Redesigning a small binder for the DNA translocase FtsK

The target, from FtsK of Cytobacillus firmus: MRRITKSVANERYVEGQQVVIDEQTASISLLQRRLRIGFISAVMIMDRMEEEGVVGPYNGPLPREVLVKKHRSDN

The starting design, an 82-residue minibinder: DDYAEQFKAVKGDPQAALKFIVDAVNAANRDDLIELLKVLVKHISGPLQEHLAEILRDVEAGGDLEEDKQLVKDTVEDVVNN

This is the structural model for those sequences.
Amino acid sequence: MRRITKSVANERYVEGQQVVIDEQTASISLLQRRLRIGFISAVMIMDRMEEEGVVGPYNGPLPREVLVKKHRSDN
Amino acid sequence: DDYAEQFKAVKGDPQAALKFIVDAVNAANRDDLIELLKVLVKHISGPLQEHLAEILRDVEAGGDLEEDKQLVKDTVEDVVNN
Repeated sequence: MRRITKSVANERYVEGQQVVIDEQTASISLLQRRLRIGFISAVMIMDRMEEEGVVGPYNGPLPREVLVKKHRSDN
Repeated sequence: DDYAEQFKAVKGDPQAALKFIVDAVNAANRDDLIELLKVLVKHISGPLQEHLAEILRDVEAGGDLEEDKQLVKDTVEDVVNN
């Protein structure tokens, strides 16, 4: 894994997590487009979200589940 | 255009697979890209399958063809070169 890819994934993780939770969509394409990052960086962010219980496991060609609900305590 | 047979012929050689996919994507209209992506999703596993399936759904829904084509190429290049 290239150092630049891992650094991007670490730097953009919090933003990536927020995007996934806000959209309620665990999508690699969404991460790439919103964060303007490459595929491997988006996969690393997704893997970390899985480890932390934010998203479900790899589900074949089907979307993963988002396991953390959108923040709604403010209203 | 038998993408399934062509892909199977190069599947074990990452550089040949990359060339096949890039060339096929560059030449594809929307229907071609849908067919190509269906073949790839069927024969690939892991996060790449997940991502290509997402792109396939966007192409089928009428998403921006050139953007989706570029995303496929960038993704496969990233996988092969990393």

The target site offers a hydrophobic patch (F39, I40, V43), a largely polar stretch (S27, I28, S29, Q32, R33) and a loop running from Y58 to R64. The binder meets it mainly with helices 4 and 5. All structures and effects on binding described here are computed, not measured. Each trial alters the best design so far, called the reference.

1. Problem: Binder G46 makes a backbone hydrogen bond to target Y58, while binder E54 hydrogen bonds to target S27, S29 and the backbone of I28 and S29. What follows from G to W at position 46 with E to N at position 54? Solution: The pair is predicted to bind far worse and is dropped. No reliable pose emerges; tryptophan may not fit the glycine's loop, but this trial cannot separate the changes.

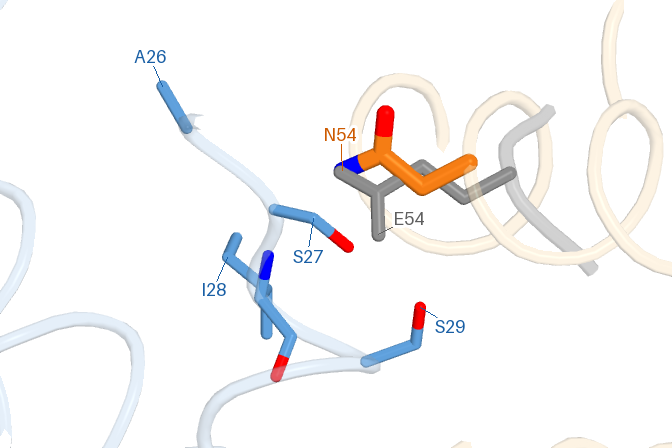
E to N at position 54, with the old side chain gray, the new one orange, and target A26, S27, I28 and S29 blue. These views use one predicted model apiece and draw its polar contacts as dashes; a bond that most other predictions lack is treated as absent in the text.

2. Problem: Binder A16, in helix 2, has no steady contact with the target. Does A to K at position 16 matter? Solution: The change is predicted to be neutral, and the reference stays. Lysine makes no lasting contact either, which probably explains the result.

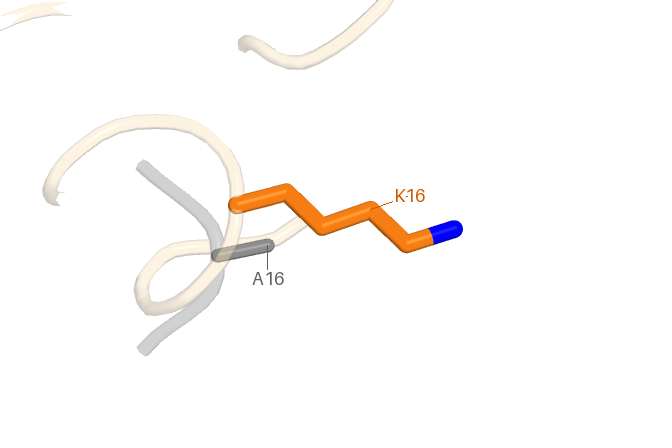
A to K at position 16, with no target residue near enough to draw.

3. Problem: In helix 4, binder E54 both hydrogen bonds to and packs against target S27 and I28. What does E to N at position 54 do alone? Solution: It is predicted to be tolerated, without displacing the reference. Asparagine keeps just a hydrogen bond to target S29, and binder E50 loses its packing against target I28. The glutamate's fuller network seems dispensable, which points to tryptophan, alone or in combination, as the trouble in trial 1.

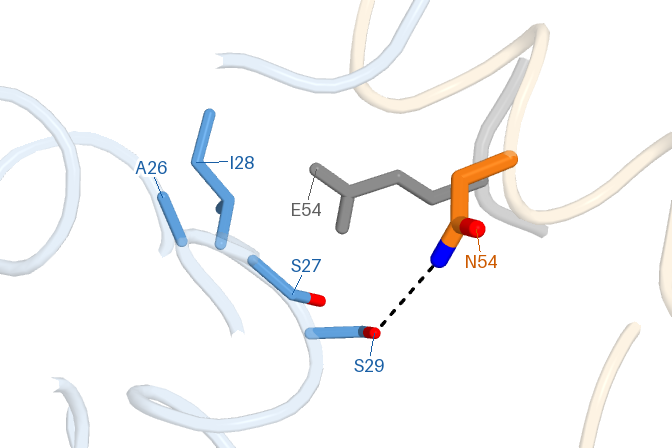
E to N at position 54, beside target S27, I28 and S29.

4. Problem: Binder D58 in helix 4 has no steady partner, and T75 in helix 5 rests against target F39. How do D to I at position 58 and T to I at position 75 fare? Solution: The design scores below the reference and is set aside. Its placement is too uncertain to show which isoleucine is responsible.

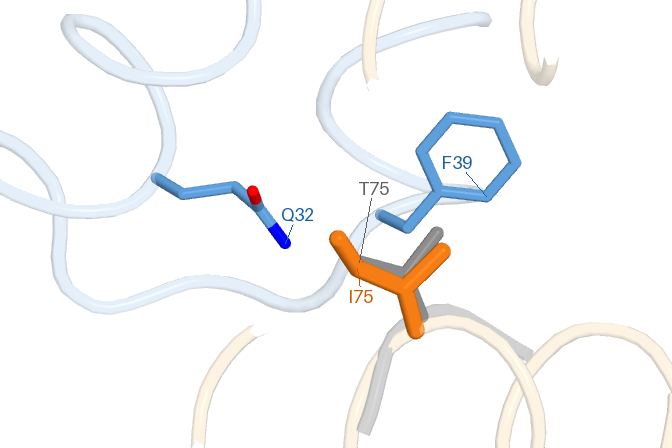
T to I at position 75, with target Q32 and F39.

5. Problem: Binder Q49 hydrogen bonds to target Y58. Its helix 4 neighbor E50 lies against target I28, Y58 and R64, forming a salt bridge with the arginine. What about Q to E at position 49 with E to Q at position 50? Solution: The swap is predicted to be deleterious and is not kept. There is no dependable pose, but moving the negative charge plausibly costs the salt bridge.

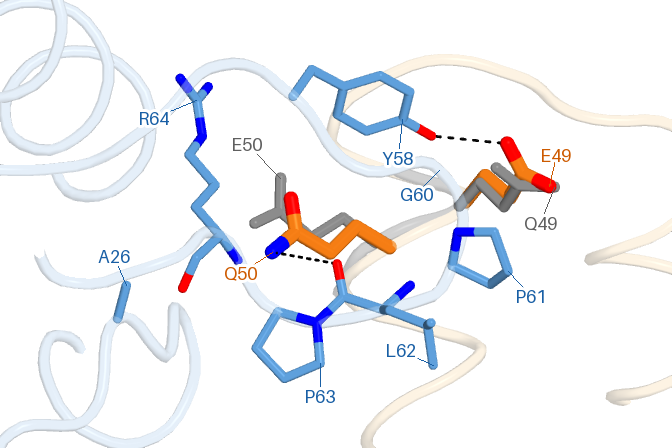
Q to E at position 49 and E to Q at position 50, near target Y58, P61 and R64.

6. Problem: Binder R57, in helix 4, hydrogen bonds to the backbone of target P61 and leans on P63. What is the effect of R to K at position 57? Solution: The variant is expected to be a weaker binder, so arginine stays. Its contacts are unresolved. Since lysine preserves the charge, arginine's reach and flat, hydrogen-bonding tip may be what counts.

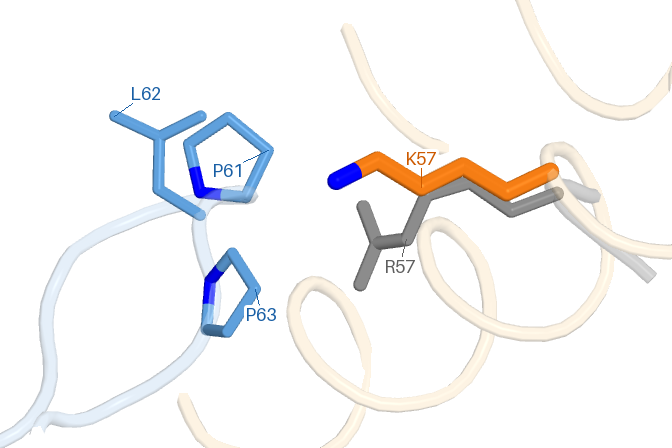
R to K at position 57, beside target P61, L62 and P63.

7. Problem: Binder R57 engages target P61 and P63, while binder D58 lacks a steady contact. What comes of R to P at position 57 with D to N at position 58? Solution: The pair is predicted to be very damaging and is discarded. No trustworthy complex results. Proline removes the arginine side chain and probably distorts helix 4, although the asparagine could contribute.

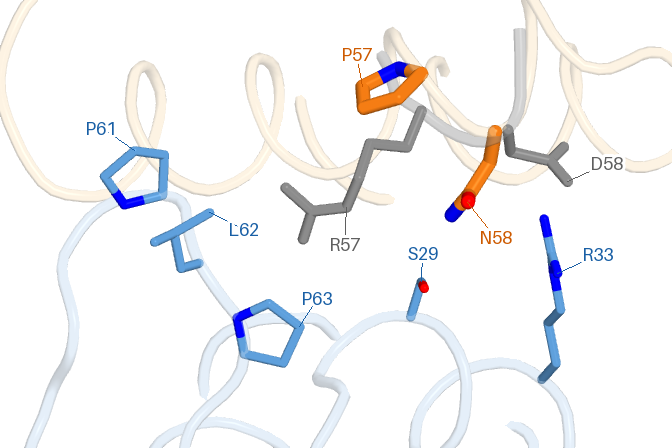
R to P at position 57 and D to N at position 58, with target S29, R33, P61 and P63.

8. Problem: Binder E54 hydrogen bonds along target S27 to S29. How does E to T at position 54 compare? Solution: It scores about level with the reference, which stands. Threonine only grazes target S29, again suggesting that glutamate's bonds bring little net gain, perhaps because they replace bonds to water.

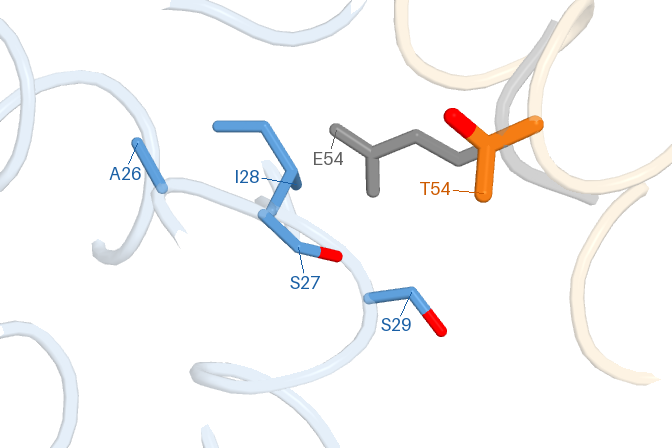
E to T at position 54, near target S27, I28 and S29.

9. Problem: Binder Q49 and E50 make polar contacts with target Y58 and R64, respectively. What happens with Q to L at position 49 and E to V at position 50? Solution: This design is expected to be a much weaker binder and goes no further. It cannot be placed with confidence, but neither hydrophobic side chain can supply the old hydrogen bond or salt bridge, a likely cause.

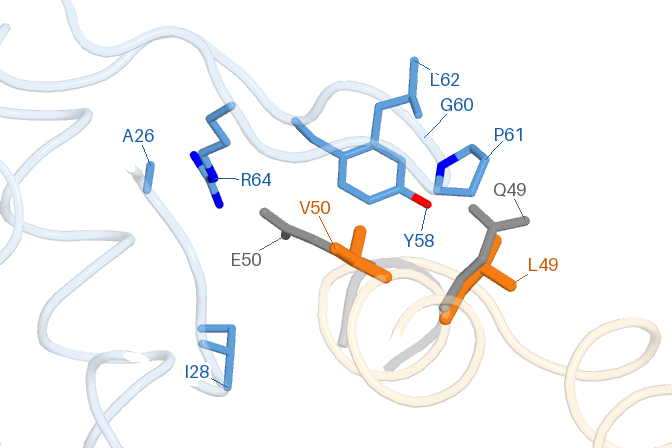
Q to L at position 49 and E to V at position 50, with target I28, Y58 and R64.

10. Problem: Binder R57 combines packing against target P63 with a bond to the P61 backbone. Where does R to I at position 57 land? Solution: It scores below the reference and is dropped. The pose is uncertain, but hydrophobic bulk, like charge alone, appears unable to stand in for arginine.

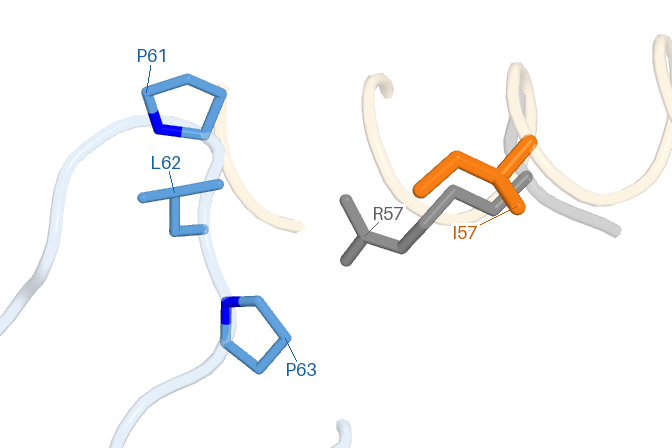
R to I at position 57, beside target P61, L62 and P63.

11. Problem: Binder L48, in helix 4, touches target F39. Binder D78, in helix 5, packs against target F39 and I40 and hydrogen bonds to their backbone. What do L to F at position 48 and D to N at position 78 bring? Solution: Predicted binding is far worse, and neither is kept. No clear pose is available. Asparagine may accept bonds from backbone NH groups less well than aspartate, though the phenylalanine cannot be excluded.

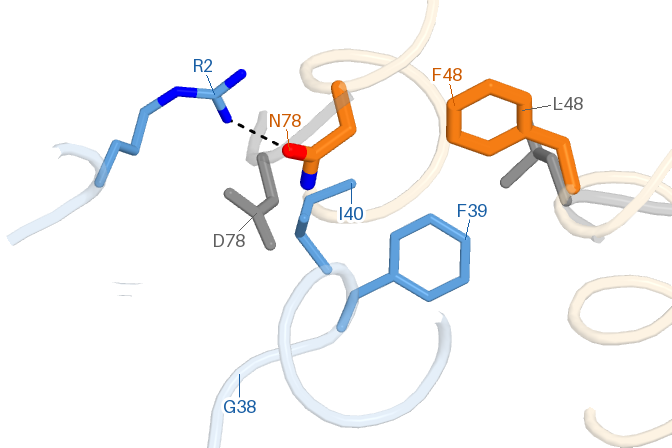
L to F at position 48 and D to N at position 78, near target G38, F39 and I40.

12. Problem: Binder K42, in helix 3, has no steady target contact, whereas E54 bonds to target S27, I28 and S29. What results from K to E at position 42 with E to D at position 54? Solution: The pair is predicted to be beneficial and enters the reference. Binder D54 hydrogen bonds to both target serines but gives up the backbone bonds and packing, and E42 finds no partner. These contacts do not explain the gain, and neither change can take sole credit.

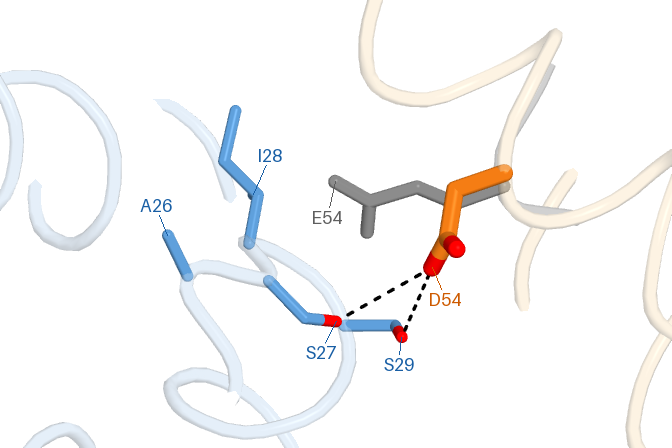
E to D at position 54, with target S27, I28 and S29.

13. Problem: The backbone of binder G46 bonds to target Y58, and binder L71, in helix 5, brushes target S29, Q32 and R33. How about G to M at position 46 with L to W at position 71? Solution: The design scores far below the reference and is abandoned. With no reliable pose, crowding by either larger side chain is only a guess.

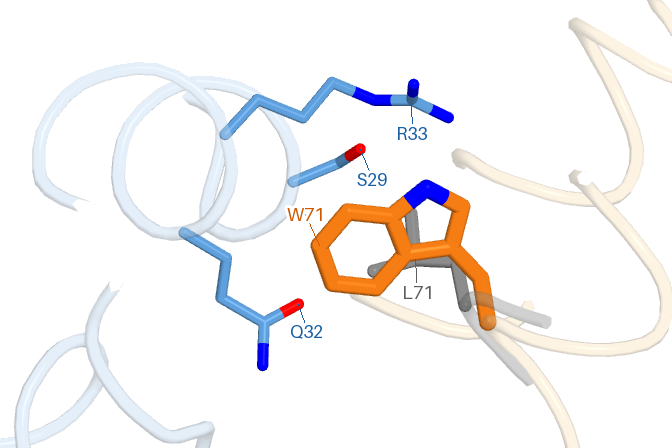
L to W at position 71, facing target S29, Q32 and R33.

14. Problem: Binder D78 holds target F39 and I40 through packing and bonds to their backbone. What does D to Y at position 78 do? Solution: It is predicted to be deleterious, so aspartate remains. Tyrosine rests against target I40 without the backbone bonds, and binder E50 stops packing against target R64. A compact carboxylate probably suits this exposed backbone better than a ring.

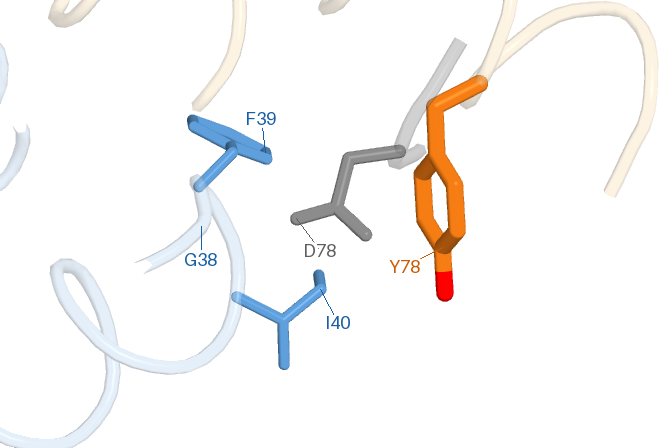
D to Y at position 78, beside target G38, F39 and I40.

15. Problem: Binder G46 bonds to target Y58, and binder L48 sits against target F39. What if G to M at position 46 accompanies L to F at position 48? Solution: The combination is predicted to bind worse and is not retained. The methionine packs against target Y58, while the phenylalanine and binder P47 meet target F39. The backbone bond to Y58 disappears, and the added packing may not repay that loss.

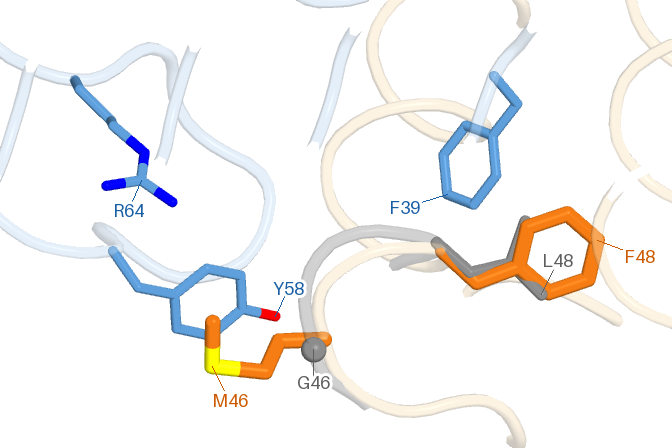
G to M at position 46 and L to F at position 48, with target F39, Y58 and R64.

16. Problem: Binder A53 nestles against target P61, and binder D54 bonds to target S27 and S29. What follows from A to G at position 53 with D to M at position 54? Solution: The result is expected to be a much weaker binder, leaving the reference in place. Its pose is unresolved. Glycine may loosen helix 4 and forfeit packing, while methionine is a poor partner for serines.

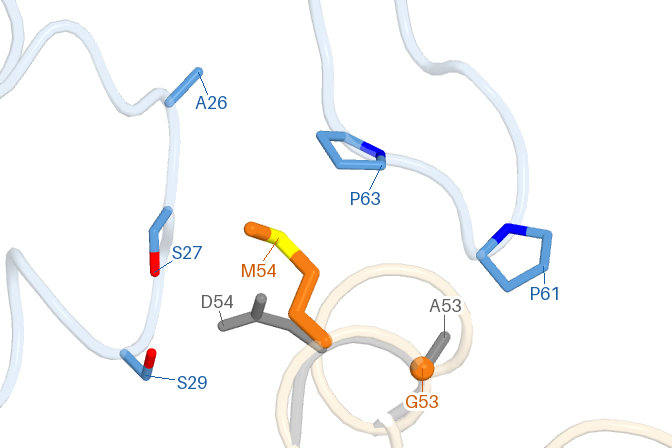
A to G at position 53 and D to M at position 54, near target S27, S29 and P61.

17. Problem: Binder H51, in helix 4, packs against target I28, S29 and F39 and hydrogen bonds to Q32. How does H to G at position 51 fare? Solution: The design is predicted to bind far better and becomes the reference. Glycine only skims target I28 and F39, but binder Q49 now reaches target G60. Binder D54 trades its bond to target S29 for packing against S27 and a bond to the I28 backbone. Histidine's bulk may have kept the helix from settling into the site.

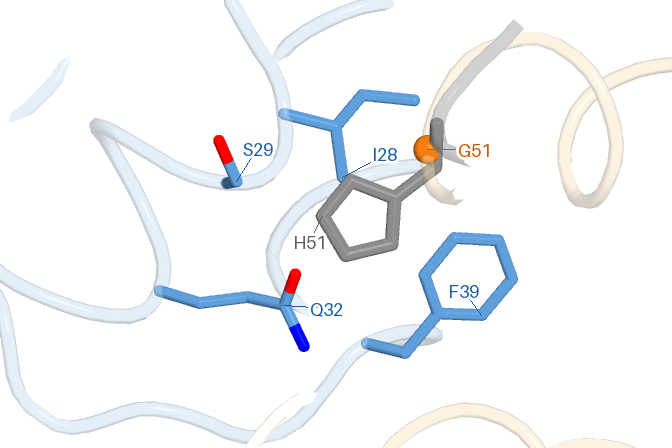
H to G at position 51, with target I28, S29, Q32 and F39.

18. Problem: Binder I44, in a loop, has no steady target contact, and D68, in helix 5, forms a salt bridge with target R33. What comes of I to V at position 44 with D to L at position 68? Solution: The pair is predicted to be advantageous and is carried forward. Valine makes no lasting contact, and leucine only brushes R33. Binder D58 gains a hydrogen bond to target S29, while D54 loses its bond to target S27. The interface may have shifted, but the contacts do not reveal which change helps.

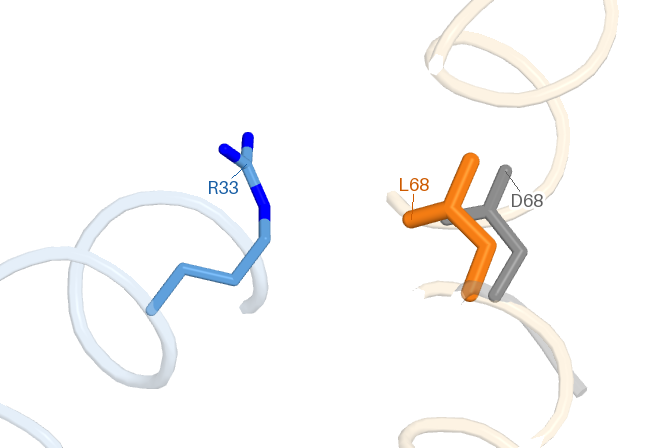
D to L at position 68, beside target R33.

The best design comes from trial 18 and is predicted to bind far better than the start. It carries K to E at position 42, I to V at position 44, H to G at position 51, E to D at position 54 and D to L at position 68.

Its sequence: DDYAEQFKAVKGDPQAALKFIVDAVNAANRDDLIELLKVLVEHVSGPLQEGLADILRDVEAGGDLEELKQLVKDTVEDVVNN

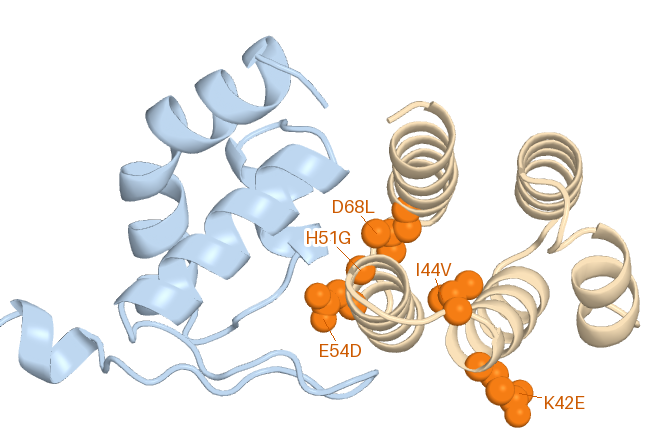
The whole final complex, with the target pale blue, the binder pale orange and side chains that differ from the start as orange spheres.

Along the target's loop, the predictions favor keeping binder G46 and Q49 for hydrogen bonds to target Y58, acidic E50 opposite target R64, small A53 against target P61, and R57 beside target P61 and P63. Only the arginine is tested alone; the rest are inferred from paired changes.

At the hydrophobic patch, binder P47 covers target V43, binder T75 and V79 cover target F39, and aspartate is favored at binder position 78 to meet the target backbone. By the polar stretch, the clearest predicted gain comes from glycine replacing histidine at binder position 51, while position 54 accepts several polar side chains. In the final model, binder D58 bonds to target S29 and forms a salt bridge with R33, against which binder E67 and L71 also pack.

The predictions argue against proline within helix 4, hydrophobic replacements for the polar contacts at binder positions 49, 50, 57 and 78, and probably bulk at position 46. Overall, they favor a binder that preserves these polar anchors and leaves room at position 51.